# The interface between a nanobody and the repressor NrdR

The surface that the binder covers on NrdR, a transcriptional repressor from Heyndrickxia coagulans, runs from a group of strands across several neighbouring helices and mixes charged side chains with nonpolar ones. The binder is a 115-residue nanobody, numbered sequentially along its chain rather than by an antibody scheme. All complexes described here are models, and the binding outcomes are predicted from them rather than measured.

Target sequence: MEETPLIVVKKDGNREEFNREKILRGLIKACEKRPVSLDQLEKISMEIEKEIRRQGYTEVSSTLIGEMVMDRLSKVDEVAYVRFASVYRQFKDLNVFLDELKELLNKNA

Starting nanobody: EVQLVESGGGLVQAGESLRLSCAASGSISSFSEMGWYRQPPGKQREGVAAITSEGIKSYAESVKGRFAISKANAKNTVYLQMNSLRPEDTAVYYCKVWKFGSKYWGQGTQVTVSS

Folding the sequences together gives this model.
Amino acid sequence: MEETPLIVVKKDGNREEFNREKILRGLIKACEKRPVSLDQLEKISMEIEKEIRRQGYTEVSSTLIGEMVMDRLSKVDEVAYVRFASVYRQFKDLNVFLDELKELLNKNA
Amino acid sequence: EVQLVESGGGLVQAGESLRLSCAASGSISSFSEMGWYRQPPGKQREGVAAITSEGIKSYAESVKGRFAISKANAKNTVYLQMNSLRPEDTAVYYCKVWKFGSKYWGQGTQVTVSS
């Protein structure tokens, strides 16, 4: 089964080839000392790649990838989700961050 | 709570243009990515175009050069300009946004392209 090239466009506009291992490393870091198995994280990384390729894009933003990671982490471990989100969203205002977290908690309640 | 309303769909002839709009109930500056997806008859929903809050745009290969995504933050609206339409573009077009790992979908607008 042949893989087509998939390009990631980063927030600064720079482009690099899609690398599932970078997603997995980010997941491992976010889940450090959390009760989440490596097998779960590998499955998440593979599912994200599969879905992006199914959608027909040849270029995707790193932002979309980050959102897909956050979507799955929010269902697995909320602390890991917060760790990941804090790095990917780069909030400039603490109140904005707190408001977003409140929305997340209300949604999961 | 995010509500999305698509508009601008309709019936057109091949080669014509349409402009879709997606109006959001909240500020679109709070969304990290906004995009358009479509579901052709009898097929799975597929990606069409996306734009990040920073303005980075992505397109499906089948629409590159024909479709253009844009946004107007002041109007809380995301647009899809569809030029040189083909019968293969016939589908229900959905607006989708991402906010903090949550995804929100509109109800969809029908686009039909006759030959």

At the outset, the binder's CDR3 lies against the helices bearing target E67 and R89, CDR1 touches target S61, L64 and E67, and CDR2 reaches toward target V9 and K11. Each mutant is made from the best design so far and compared with it.

## The CDR3 tip and the CDR2 edge

The predicted affinity of the F100V mutant, set against the starting design, comes out far behind. In CDR3, F100 hydrogen-bonds through its backbone to target E67 and Y81 and rests its ring against target A85, R89, F91 and E100. With valine the binder cannot be placed reliably, perhaps because so short a side chain leaves the ring's space unfilled.

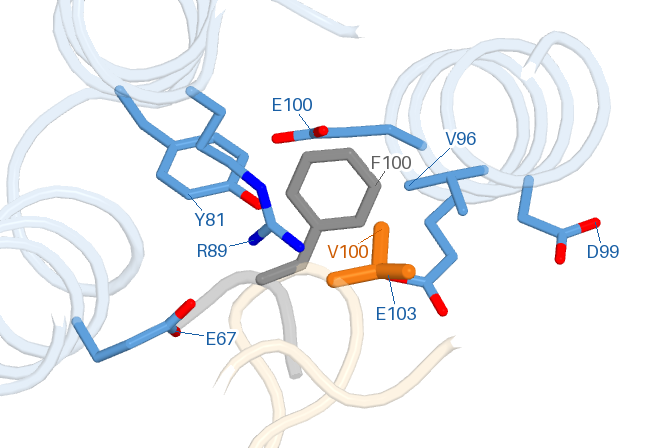
F100V near target E67, Y81, R89 and E100, with the old side chain gray, the new one orange and target residues blue. Here and below, any dashes link polar atoms that lie close in one sampled model; only those that persist from model to model count as bonds in the text.

For the adjacent substitution G101S, the computed effect on binding is strongly unfavorable. The glycine backbone hydrogen-bonds to target E67, whereas the serine mutant yields no dependable complex. Glycine tolerates close approaches and backbone angles that other residues resist, and the loop may need either property.

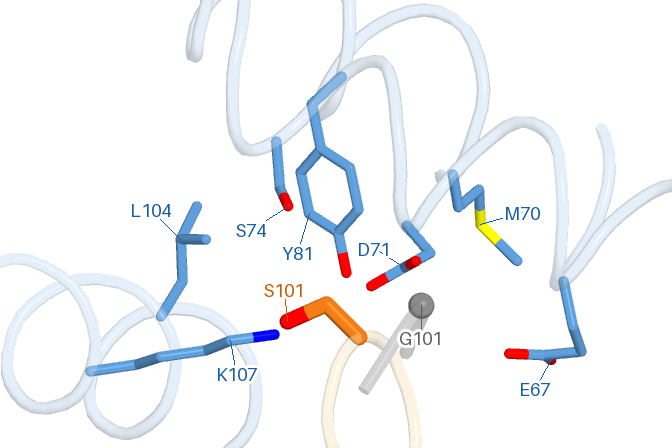
G101S with target E67, M70, D71 and Y81.

In CDR2, E54I is examined, and predicted binding is diminished by it. Both side chains lie against target K11, so the contacts do not explain the loss, although removing a negative charge beside a lysine may contribute.

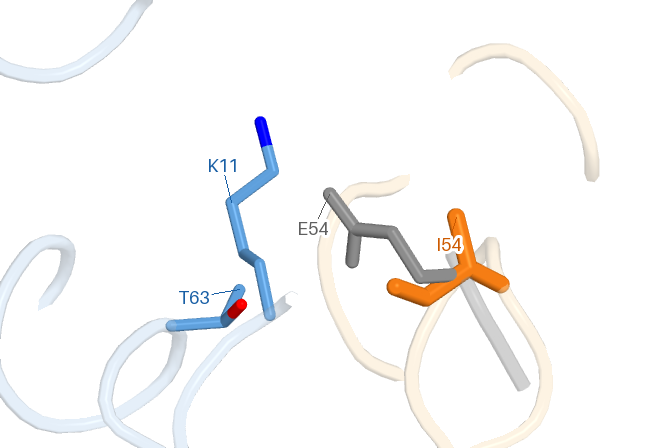
E54I with target K11 and T63.

The G101R mutant is expected to bind far less avidly than the starting design. Arginine could in principle pair with an acid such as target E67, but the glycine's backbone bond gives way to an uncertain placement of the binder. Since small and large replacements both fare badly, the position probably needs glycine itself.

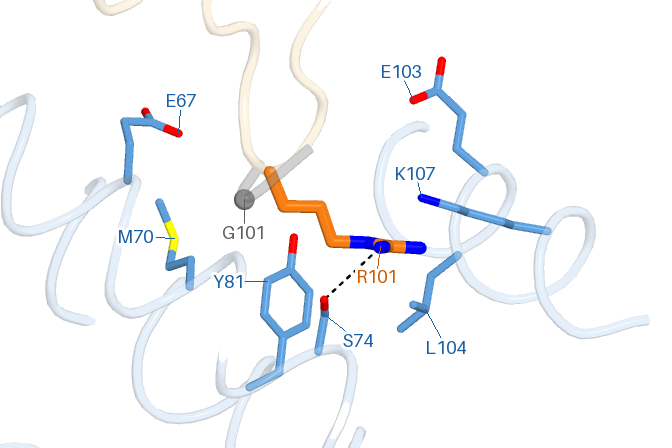
G101R with target E67, M70, Y81 and E103.

## CDR2 and CDR1 along the target's strands

The modelled affinity of the I56V mutant comes out about even with that of the starting design. In CDR2, I56 touches target V9 and K11. Valine keeps only V9, while elsewhere binder K64 gains a salt bridge to target E59. A slightly shorter nonpolar side chain seems sufficient, but with no clear gain the isoleucine stays.

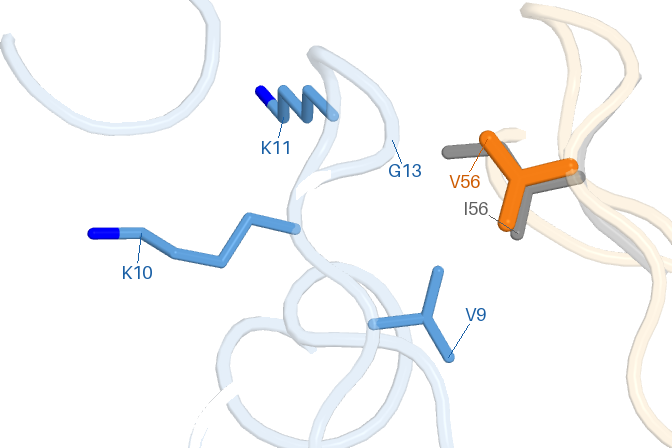
I56V with target V9, K10 and K11.

The nearby substitution S58D is predicted to be unfavorable for binding. This CDR2 serine sits against target Y57, and with aspartate the model reaches no secure arrangement. Repulsion from target E59 is one possible cause.

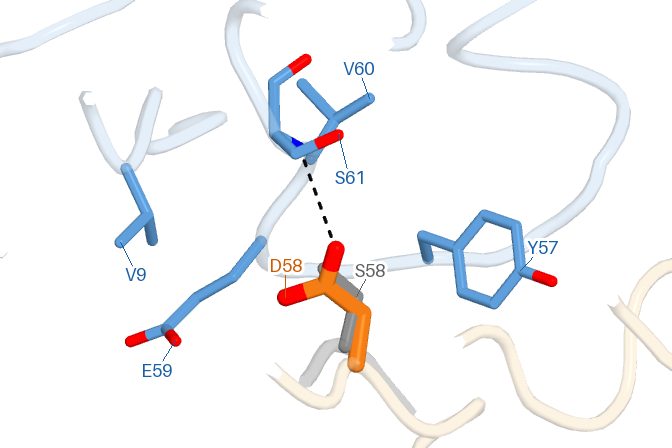
S58D with target Y57, E59 and S61.

When E33R is examined in CDR1, computed binding is greatly diminished. E33 hydrogen-bonds to target S61 and lies along target L64, but the arginine mutant has no trustworthy binding position. Arginine reverses the charge and cannot accept a hydrogen bond through its side chain, which may deprive S61 of its partner.

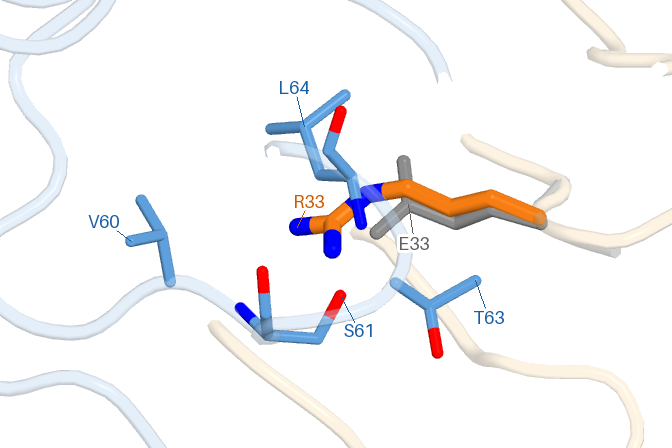
E33R, laid onto the earlier design's pose, with target S61, T63 and L64.

## CDR1 and CDR3 against the helices, and the CDR2 margin

The S30Q mutant should, by prediction, bind more avidly than the starting design. Neither serine nor glutamine at this CDR1 position holds a steady contact with the target, so the contacts leave the gain unexplained. S30Q is carried forward in the new best design so far.

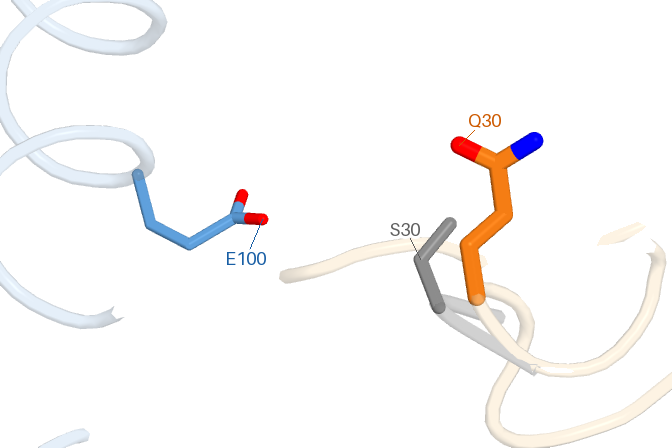
S30Q with target E100.

Set against this design, the F100T mutant comes out behind in predicted affinity. Threonine keeps the backbone bonds to target E67 and Y81, still touches target E100 and adds a hydrogen bond to it. However, the ring's contact with target R89 disappears, as does that of binder I56 with target K11. As with valine, a small branched side chain appears to cover too little surface.

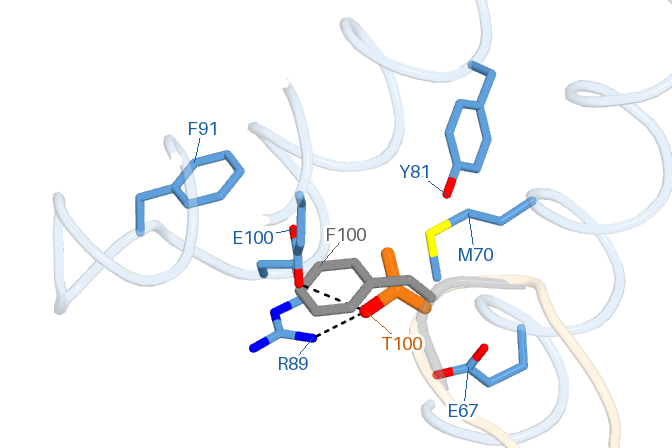
F100T with target E67, Y81, R89 and E100.

For I56D in CDR2, the modelled effect on binding is unfavorable. Aspartate gives up the packing against target V9 and only grazes target K10 and K11, while binder S32 loses its packing against target E67. Given that valine is tolerated, nonpolar contact with V9 seems to matter more than a charge complementary to the lysines.

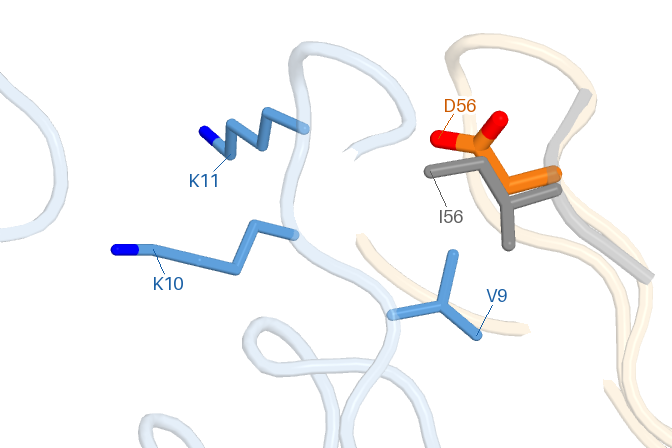
I56D with target V9, K10 and K11.

With E33F in CDR1, predicted binding is sharply diminished. A phenyl ring might suit target L64, but it cannot replace the glutamate's hydrogen bond to target S61, and the binder's position becomes uncertain. The ring's bulk may add to the cost.

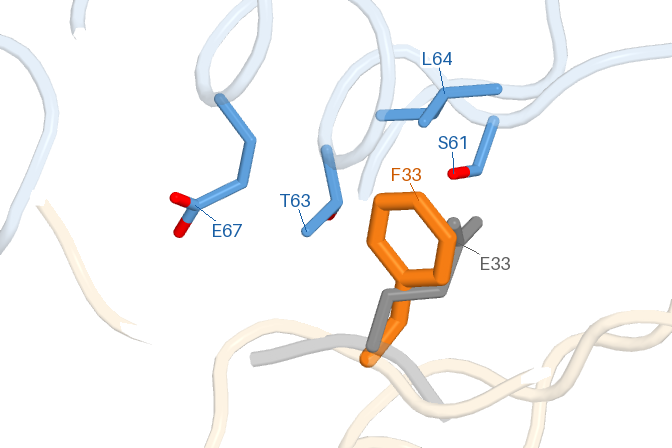
E33F, laid onto the earlier design's pose, with target S61, L64 and E67.

The F100Y mutant is expected to bind more avidly than the best design so far. Tyrosine preserves the backbone bonds to target E67 and Y81 and the packing against target R89 and E100, and it also reaches target A85, V96 and F97. Binder Q30 and K99 now touch target V96, and binder S102 hydrogen-bonds to target E100, although binder S32 no longer packs against target E67. The added hydroxyl has no identified bonding partner, so the gain plausibly comes from a better-seated ring. F100Y is retained alongside S30Q.

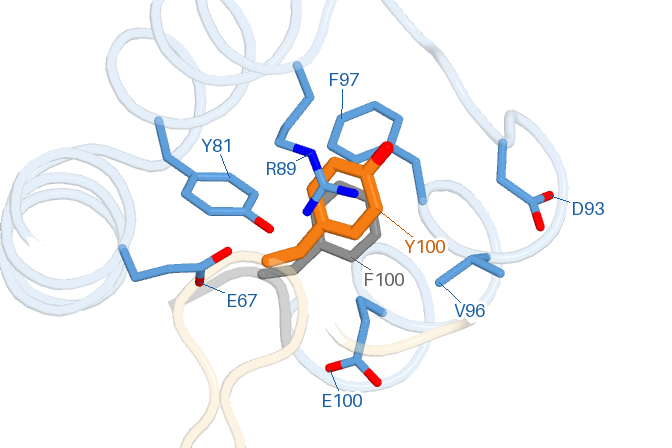
F100Y with target R89, V96, F97 and E100.

## The surface around target L64 and E67

The computed affinity of the E33L mutant falls behind that of the best design so far. The binder adopts a different pose, in which leucine meets target E21 and L24 in place of S61 and L64. Arginine, phenylalanine and leucine all lack a side-chain hydrogen-bond acceptor, which suggests that the glutamate's bond to S61 helps fix the binder's position.

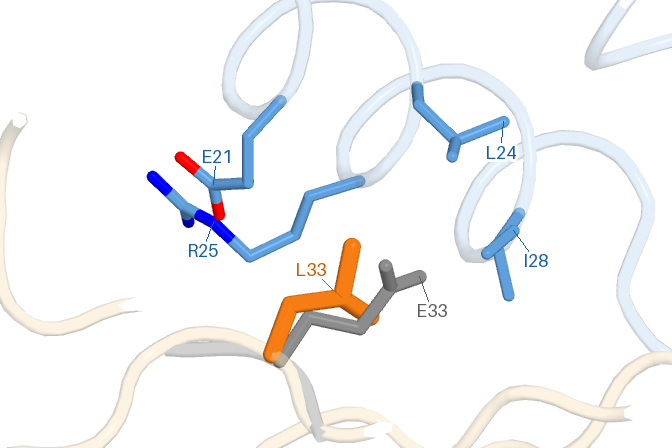
E33L, with the old binder laid onto the new pose, beside target E21, L24, R25 and I28.

The CDR3 substitution W98R is predicted to be highly unfavorable for binding. The tryptophan spreads across target L64, E67, M68 and D71, and no reliable complex emerges with arginine. Although two of those residues are acidic, a positive charge is apparently a poor exchange for a broad ring over leucine and methionine.

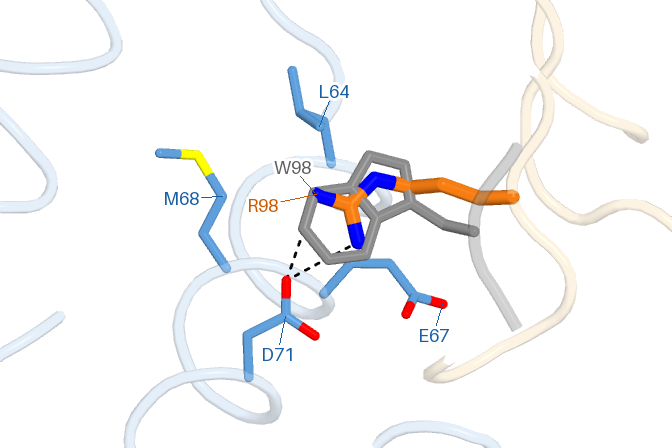
W98R with target L64, E67, M68 and D71.

At the same position W98I is examined, and modelled binding is greatly diminished by it. Isoleucine is nonpolar, yet the model again cannot settle on a placement. Hydrophobicity alone therefore seems insufficient, and this stretch of helix probably requires the indole's large, flat face.

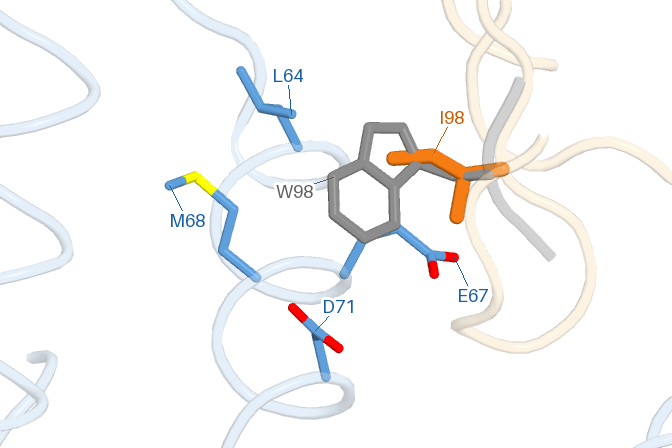
W98I, laid onto the earlier design's pose, with target L64, E67, M68 and D71.

## CDR1 and the helical face

The S32N mutant is predicted to bind more avidly than the best design so far. Serine hydrogen-bonds only to target E67, whereas asparagine bonds to and packs against both E67 and target R89. Its amide can donate to a carboxylate while accepting from an arginine, which likely suits this oppositely charged pair. In addition, binder S53 gains a hydrogen bond to R89, binder E54 forms a salt bridge with it, and framework E61 of the binder hydrogen-bonds to target T58. S32N joins the retained substitutions.

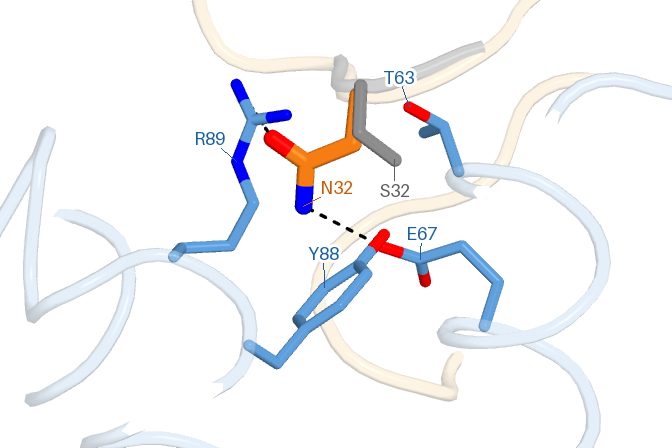
S32N with target T63, E67, Y88 and R89.

Against this new design, the N32Y mutant comes out far behind in predicted affinity. The asparagine's links to target E67 and R89 give way to a complex that cannot be modelled with confidence. A site that accommodates serine and asparagine is probably too confined for tyrosine.

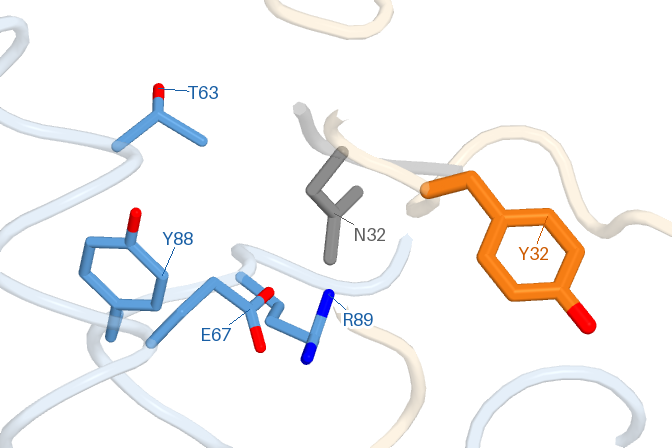
N32Y with target T63, E67, Y88 and R89.

For S29T, also in CDR1, the computed effect on binding is essentially neutral. Serine and threonine each only brush target D93, so the extra methyl group presumably has little to act on. The serine is kept.

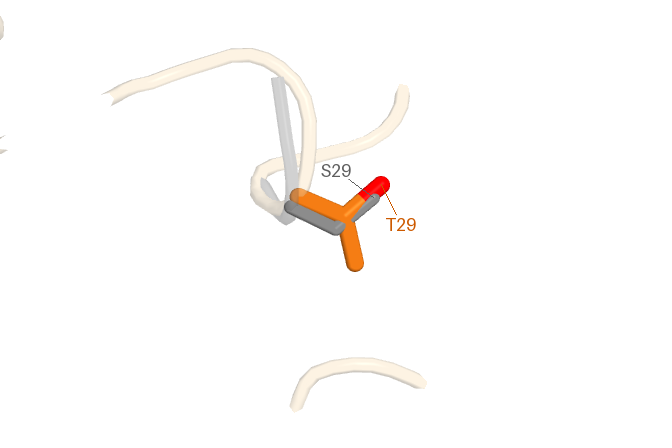
S29T, with no target residue close enough to be drawn.

## What the target asks of a binder

The best design overall carries S30Q, S32N and F100Y. Its modelled interface is confident, and it is predicted to bind far better than the starting nanobody.

Final nanobody: EVQLVESGGGLVQAGESLRLSCAASGSISQFNEMGWYRQPPGKQREGVAAITSEGIKSYAESVKGRFAISKANAKNTVYLQMNSLRPEDTAVYYCKVWKYGSKYWGQGTQVTVSS

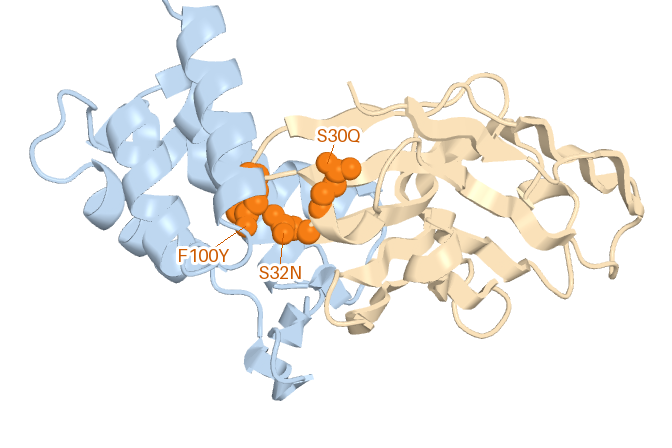
The final complex, with the target pale blue, the binder pale orange and the side chains that differ from the start as orange spheres.

The predictions favor an interface carried by CDR3 and CDR1. In CDR3, they call for tryptophan at binder position 98 over target L64 and M68, an aromatic ring at 100, preferably tyrosine, against target R89, V96 and F97, and glycine at 101, whose backbone bonds to target E67. In CDR1, they prefer a compact amide at 32 bridging target E67 and R89, and glutamate at 33 for target S61. Glutamine at 30 is also favored, though its gain appears before any steady contact does.

In CDR2, the models prefer glutamate at 54, which in the final design pairs with target R89 and K92, and isoleucine or valine at 56 against target V9. Position 29 accepts serine or threonine. The changes they disfavor are loss of the rings at 98 and 100, a side chain at 101, a bulky ring at 32, positive or nonpolar replacements at 33, isoleucine at 54, and aspartate at 56 or 58.